# Substitutions in a minibinder against a RusA family endodeoxyribonuclease

The target is a bacterial RusA family crossover junction endodeoxyribonuclease.

Target sequence: MIEIFIPGQPQGKERARSRIITSKSGRQFTSHYTPAKTRQREELIKSYAVGAMRSAAPMAGPVALELRMVFEVPKSWPQWKRDLALTHMILPTVKPDADNIEKSVKDGFNGVVWIDDCQVVSCMKVKCYGPTPGVKAVIREITDKHSAQVTRKDLDASNDDQRDLLSA

Starting binder sequence: DRAEYFFRSSVPRLRGLSEEMIEQAVNIQFAPVTGASPETVREYREKFREYRREYRESRRRLQRFLQTDEFRDYARREKRRQ

Predicted starting complex, target first:
Amino acid sequence: MIEIFIPGQPQGKERARSRIITSKSGRQFTSHYTPAKTRQREELIKSYAVGAMRSAAPMAGPVALELRMVFEVPKSWPQWKRDLALTHMILPTVKPDADNIEKSVKDGFNGVVWIDDCQVVSCMKVKCYGPTPGVKAVIREITDKHSAQVTRKDLDASNDDQRDLLSA
Amino acid sequence: DRAEYFFRSSVPRLRGLSEEMIEQAVNIQFAPVTGASPETVREYREKFREYRREYRESRRRLQRFLQTDEFRDYARREKRRQ
Repeated sequence: MIEIFIPGQPQGKERARSRIITSKSGRQFTSHYTPAKTRQREELIKSYAVGAMRSAAPMAGPVALELRMVFEVPKSWPQWKRDLALTHMILPTVKPDADNIEKSVKDGFNGVVWIDDCQVVSCMKVKCYGPTPGVKAVIREITDKHSAQVTRKDLDASNDDQRDLLSA
Repeated sequence: DRAEYFFRSSVPRLRGLSEEMIEQAVNIQFAPVTGASPETVREYREKFREYRREYRESRRRLQRFLQTDEFRDYARREKRRQ
């Protein structure tokens, strides 16, 4: 089990952008590129992952990924409302989307924590407010699978309660 | 004073209960891949339900307090301090 904390307000992966490039001959091309901010964020995530892995080789088997996406409580809010946000009674419904944050983290972990993010067979992610903004990642390498089953009713109950934590 | 004490004591309790609920939700979701026994999964669900009950009860009390004149006075005092 590896735990990695990426400090700072959670950020997502921006889509690749296109621009028109004019050659010396005047011919125009469409070029695709990754925005500089996205590259900088990915490199930052990679640096925290390298530190957390120390000298360990990337995991080669299936993994379960837990992500806690902690957003800074707006400083403009009155103190009582900031305190309520810390109880998770108020949840962040602002950009970036949880899926975009997940993609950014996975890209930074490729080749470092695991070989490729296709190894992530289960992922749980939560957006919340907290006193220390950042993304907490917990990675569990899966060694055995038992016959134990989680029923549909049990899964639905868990999803409903997580929805309570996420609803405004 | 009484209003401030009630509000400030409620916050860490609700946060702690929320964190315990999230932990059990993670354990339940990952049970098929971690190989947790059916008995262990039942324990996760029982703990989750217990923490959820306590959270909902505490949240309900706090939500009622938020609709009182005592809270309104407390919130005005806090705003003036900021």

Every structure and binding outcome here comes from computation rather than experiment.

## R59V + Q63H

Applied to the starting binder, R59V + Q63H is predicted to be detrimental to binding. Both positions lie in the binder's second helix and rest against the target's M89, as do their replacements. The binder shifts, however, and its P32 loses contact with the target's V150. Simply touching M89 appears insufficient, and the longer original side chains may seat the helix better. The starting design remains the current lead.

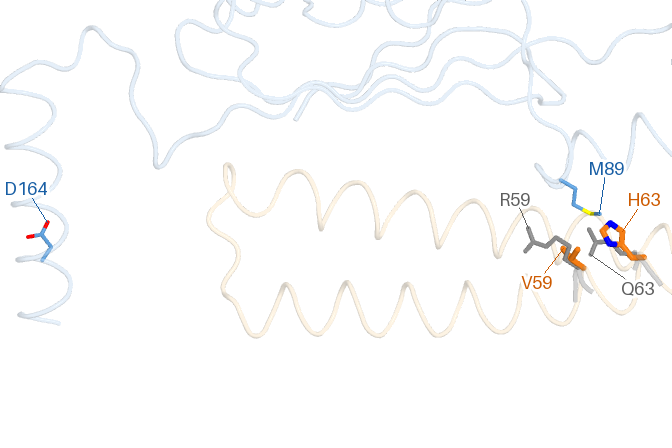
R59V + Q63H near the target's M89 and D164, with old side chains in gray, new ones in orange and target residues in blue. In every panel, a dashed line is a polar contact in that particular model; the text follows the consensus of the predictions, so the two can differ.

## R52N + R59D + Q82H

Predicted binding after R52N + R59D + Q82H is far worse than that of the current lead, and no reliable bound arrangement emerges. In the lead, the binder's R52 in the second helix has no consistent target contact, its loop residue Q82 only grazes the target's Q79, and its R59 lies against the target's M89. A short, negative aspartate is a poor substitute for arginine's long stalk beside a methionine. This makes R59D a plausible cause, although the variant does not isolate it.

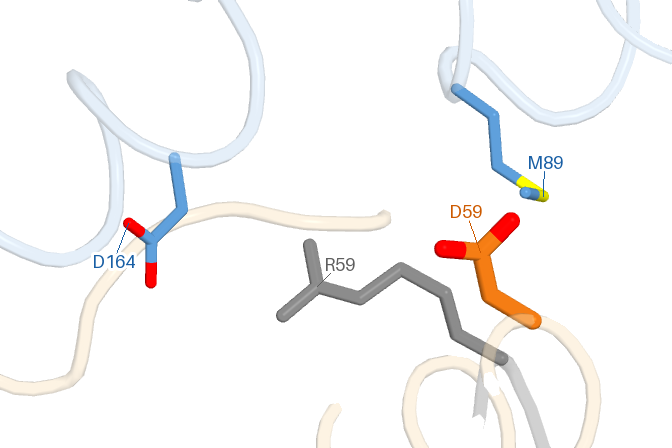
R59D near the target's M89 and D164, with the variant laid onto the earlier design's pose.

## F7T + E19L

With F7T + E19L, the binder is expected to bind more tightly. Both substitutions are in the first helix, and both reduce direct contact. F7 lies against the target's W80, D83 and L84, whereas threonine only brushes W80 and D83. E19 forms a salt bridge with the target's R68, whereas leucine only skims R68 and H88.

The gains appear nearby. The binder's V11 now reaches the target's L86, and its R15 forms hydrogen bonds with the target's H88 and the backbone of Y129. The pair may let the helix settle more favorably, though neither substitution can be credited alone. This variant becomes the current lead.

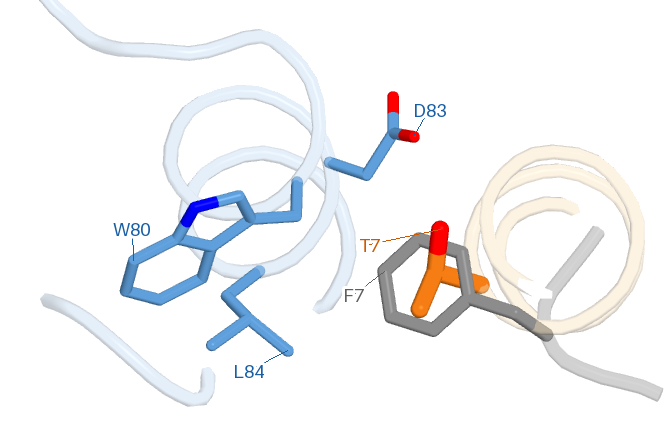
F7T beside the target's W80, D83 and L84.

## F30K + Q63H

With F30K + Q63H, predicted binding drops sharply, and the complex cannot be modelled with confidence. The binder's F30, in the first helix, covers a patch on the target's strands formed by A64, L65, E66, S122, M124 and R140. Lysine replaces that broad nonpolar ring with a thin, charged chain. Since the binder's Q63 only grazes the target's M89 in the lead, F30K is the likelier cause.

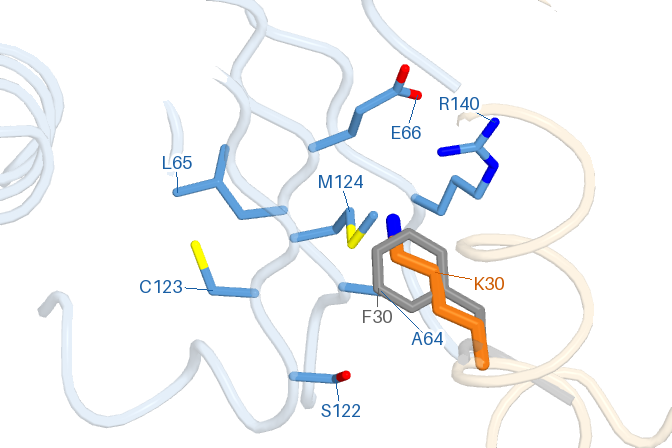
F30K laid onto the earlier design's pose, with the target's A64, L65, E66, S122, C123, M124 and R140.

## R59M

For R59M, the model expects binding to fall steeply, leaving no dependable pose. Methionine might seem a natural partner for the target's M89, against which the binder's R59 rests, and that contact alone does not explain the loss. Variants with valine, aspartate and methionine here all fare worse, suggesting that arginine's charge or reach contributes something beyond nonpolar packing.

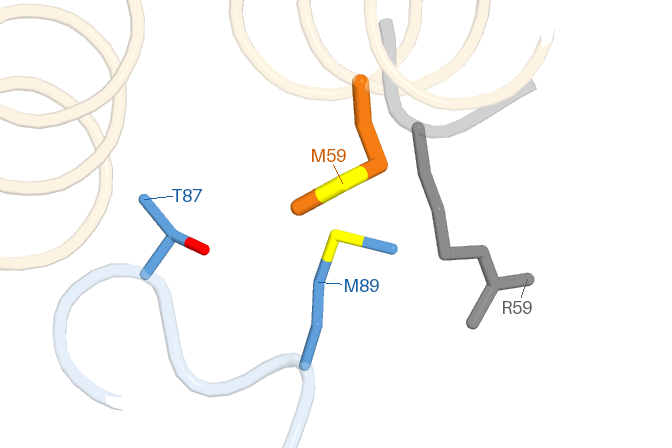
R59M beside the target's T87 and M89.

## Q29N + F30Y

Q29N + F30Y probably makes a much worse binder, with no convincing bound structure predicted. In the lead's first helix, Q29 lies against the target's M124 and forms hydrogen bonds with S122 and the backbone of C123. Asparagine is one carbon shorter and may not reach these partners. Tyrosine keeps the ring of F30 but adds a hydroxyl, for which the target's patch around A64 and L65 may have no room. Either substitution could be responsible.

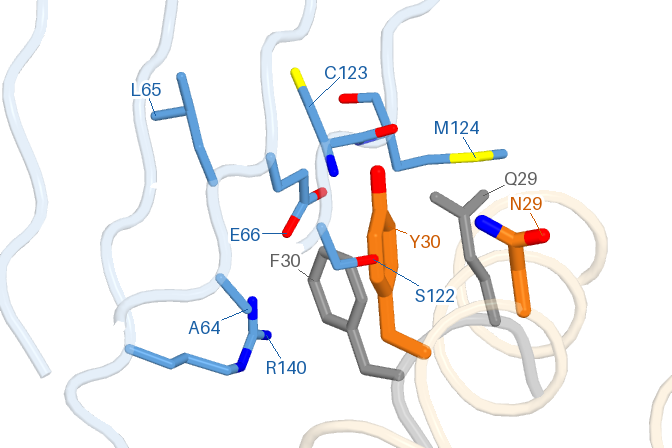
Q29N + F30Y laid onto the earlier design's pose, with the target's A64, L65, E66, S122, C123, M124 and R140.

## I22L

Applied to the current lead, I22L is predicted to be severely detrimental, and the binder's placement becomes uncertain. I22, in the binder's first helix, sits against V126 on a target strand. Leucine has the same size and similar hydrophobicity but branches one carbon farther from the backbone. The result suggests that this position depends on the particular shape of isoleucine.

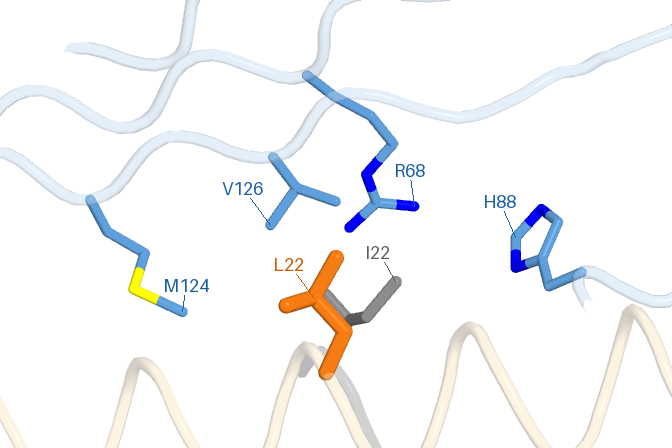
I22L laid onto the earlier design's pose, with the target's R68, H88, M124 and V126.

## F71L

Modelled binding after F71L is far below that of the current lead. F71, in the binder's third helix, packs against the target's W80, while leucine makes no lasting target contact. The binder's L62 also loses its contact with the target's L84. A large, flat ring suits the surface of tryptophan, and it may also help hold neighboring binder residues against this target helix.

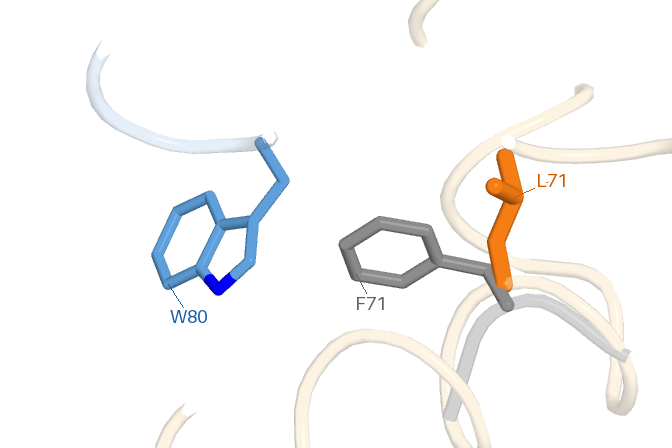
F71L beside the target's W80.

## L14Y + A25S + Y55E

With L14Y + A25S + Y55E, the binder is expected to bind much less tightly, and its pose is unresolved. In the lead, L14 in the first helix rests on the target's T87, and Y55 in the second forms a hydrogen bond with that residue's backbone. The binder's A25 only brushes the target's M124. Tyrosine at 14 may crowd T87, while glutamate at 55 is shorter and cannot normally donate a hydrogen bond as tyrosine does. The individual effects cannot be separated.

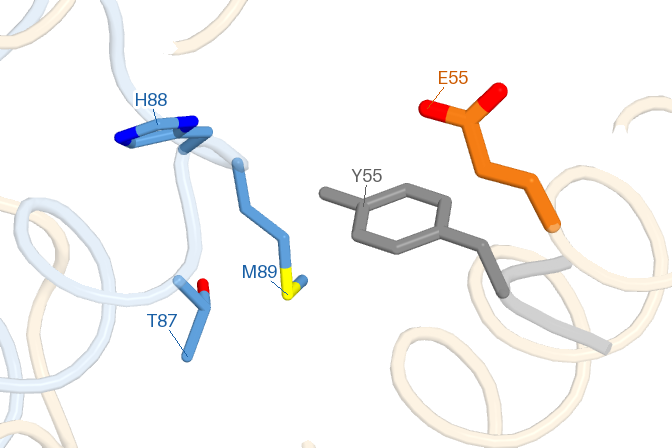
Y55E laid onto the earlier design's pose, with the target's T87, H88 and M89.

## Y74I

With Y74I, predicted binding goes down. Y74, in the binder's third helix, lies against the target's W80, and isoleucine fails to maintain that contact. Elsewhere, the binder's F6 picks up W80 and its Y55 reaches the target's M89, but its Q29 loses the hydrogen bond to the target's S122 and its L66 leaves the target's L84. As at position 71, an aromatic ring seems to suit W80 better than a branched aliphatic chain.

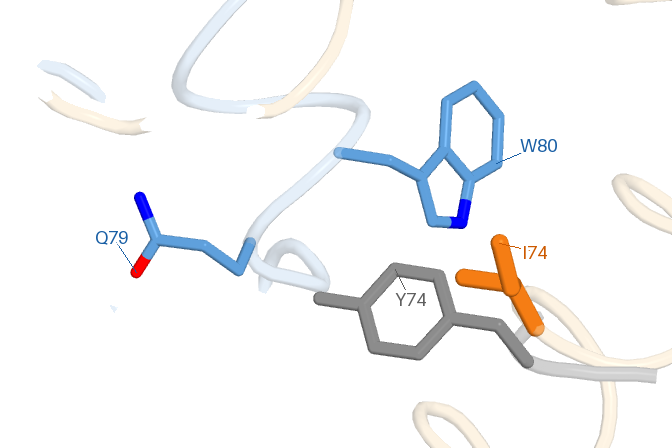
Y74I beside the target's Q79 and W80.

## F30R + L62K

For F30R + L62K, the model expects binding to fall sharply and finds no trustworthy pose. The binder's F30 covers the target's strand patch, which includes the positively charged R140. Its L62, in the second helix, lies against the target's L84 and M89. Both substitutions put positive charge where a nonpolar side chain packs, and either could be costly.

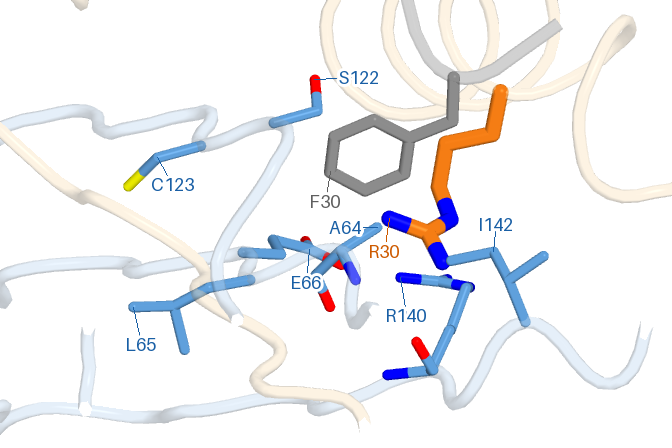
F30R laid onto the earlier design's pose, with the target's A64, L65, E66, S122, C123, R140 and I142.

## V11R

V11R is probably a much weaker binder, as no reliable complex is predicted. V11, in the binder's first helix, nestles against D83, L86 and T87 on a target helix. Arginine could in principle pair with D83, but this space appears to suit a compact nonpolar side chain and is probably too tight for a long, charged one.

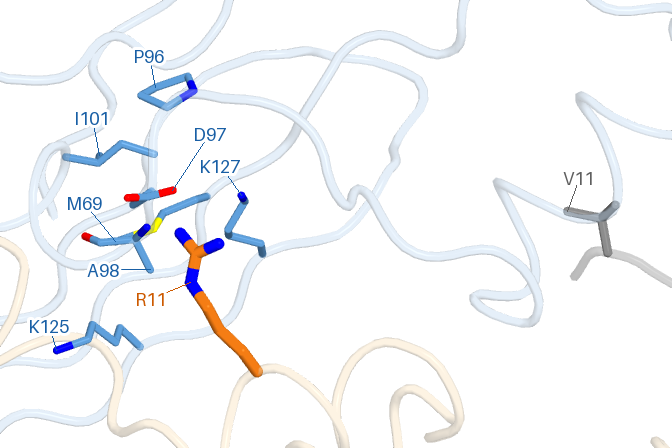
V11R laid onto the earlier design's pose, with the target's M69, P96, D97, A98, I101, K125 and K127.

## E23D

Applied to the current lead, E23D is predicted to be beneficial for binding. E23, in the binder's first helix, has no consistent target contact. The shorter aspartate forms a salt bridge with the target's R68, which lost its earlier partner with E19L. It also comes near the target's negatively charged E66, but the attraction apparently outweighs that repulsion. The charge is unchanged, so the gain likely comes from its placement. This variant becomes the current lead.

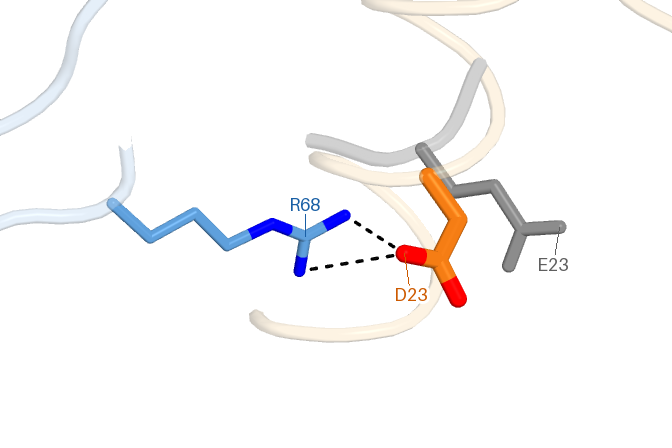
E23D beside the target's R68.

## T34L + E78D + K79N

Predicted binding after T34L + E78D + K79N is better than that of the current lead. In the binder's first helix, T34 makes no regular contact, whereas leucine lies against the target's R140, whose stalk offers a nonpolar surface.

In the binder's third helix, E78 touches only the target's W80. Aspartate packs against the target's P78, Q79 and W80 and forms hydrogen bonds with the backbone of the last two, as suits a short carboxylate at the start of a target helix. Asparagine at binder position 79 adds a hydrogen bond to W80, where lysine had no steady partner. Although the binder's L62 loses the target's L84, every substitution gains contact, and any may contribute. All three are carried into the current lead.

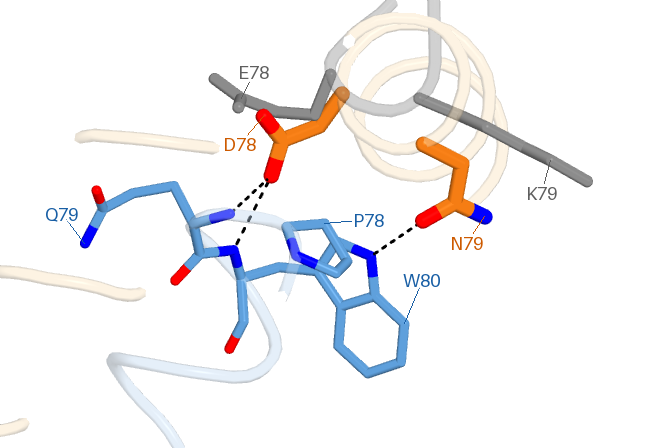
E78D + K79N beside the target's P78, Q79 and W80.

## Q29R + L34M

With Q29R + L34M, the binder is expected to bind about as tightly as the current lead. Like glutamine, arginine at 29 lies against the target's M124 and forms a hydrogen bond with the backbone of C123. Methionine at 34 keeps the contact with the target's R140 and adds I142, while the binder's T7 loses the target's D83. The replacements seem to do much the same work as the originals, and the lead is unchanged.

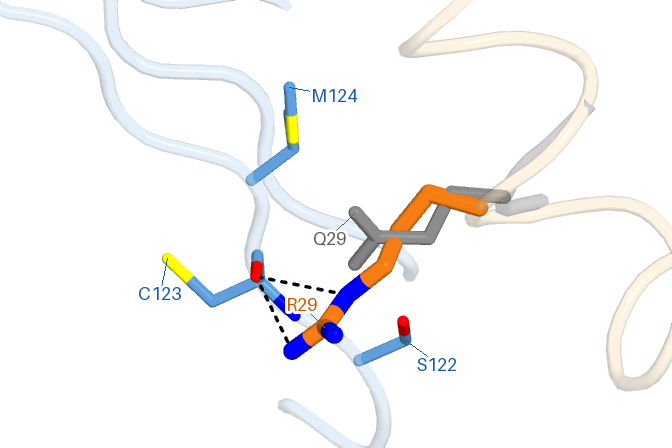
Q29R beside the target's S122, C123 and M124.

## Q29I

With Q29I, predicted binding stays about the same. Isoleucine retains the packing against the target's M124 but cannot form the side-chain hydrogen bond to the backbone of C123, and the binder's T7 again loses the target's D83. The hydrogen bond therefore appears dispensable in this lead, provided M124 stays covered. The substitution is not carried forward.

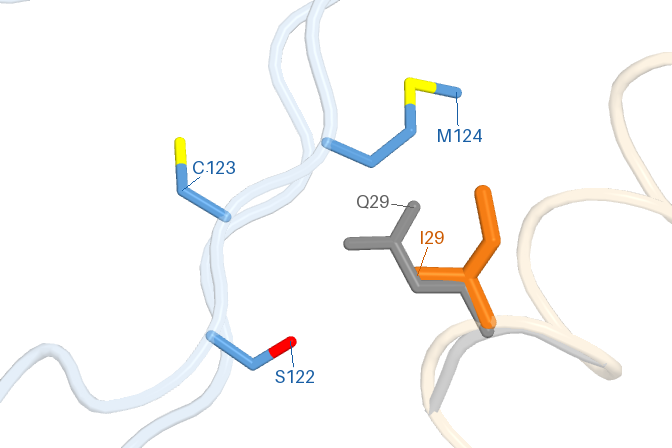
Q29I beside the target's S122, C123 and M124.

## The final design

The best design carries F7T + E19L + E23D + T34L + E78D + K79N. It is predicted to bind far better than the starting design, and its interface is modelled with confidence.

Final binder sequence: DRAEYFTRSSVPRLRGLSLEMIDQAVNIQFAPVLGASPETVREYREKFREYRREYRESRRRLQRFLQTDEFRDYARRDNRRQ

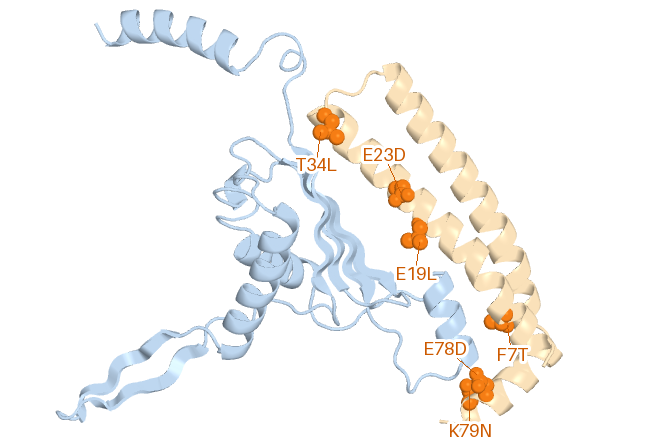
The final complex, with the target in pale blue, the binder in pale orange and the side chains that differ from the start as orange spheres.

## What the predictions favor

On the target's strands, the predictions favor phenylalanine at binder position 30, isoleucine at 22 and an aspartate at 23 that reaches the target's R68. Every variant replacing F30 fares far worse, though each includes another substitution. Binder positions 29 and 34 are more tolerant, accepting different side chains that cover the target's M124 and R140, respectively.

Around the target's W80, they favor aromatic rings at binder positions 71 and 74, with short hydrogen-bonding residues at 78 and 79 supported as part of a combination. Along the target's D83 to M89, they favor a compact valine at binder position 11 and arginine at 59. The binder's L14, R15 and Y55 also contact this stretch, although none is varied alone.

The changes to avoid are charged side chains at snug nonpolar contacts, aliphatic replacements for the rings at binder positions 71 and 74, and the loss of the binder's R59. Even a swap as conservative as I22L can be costly in these predictions.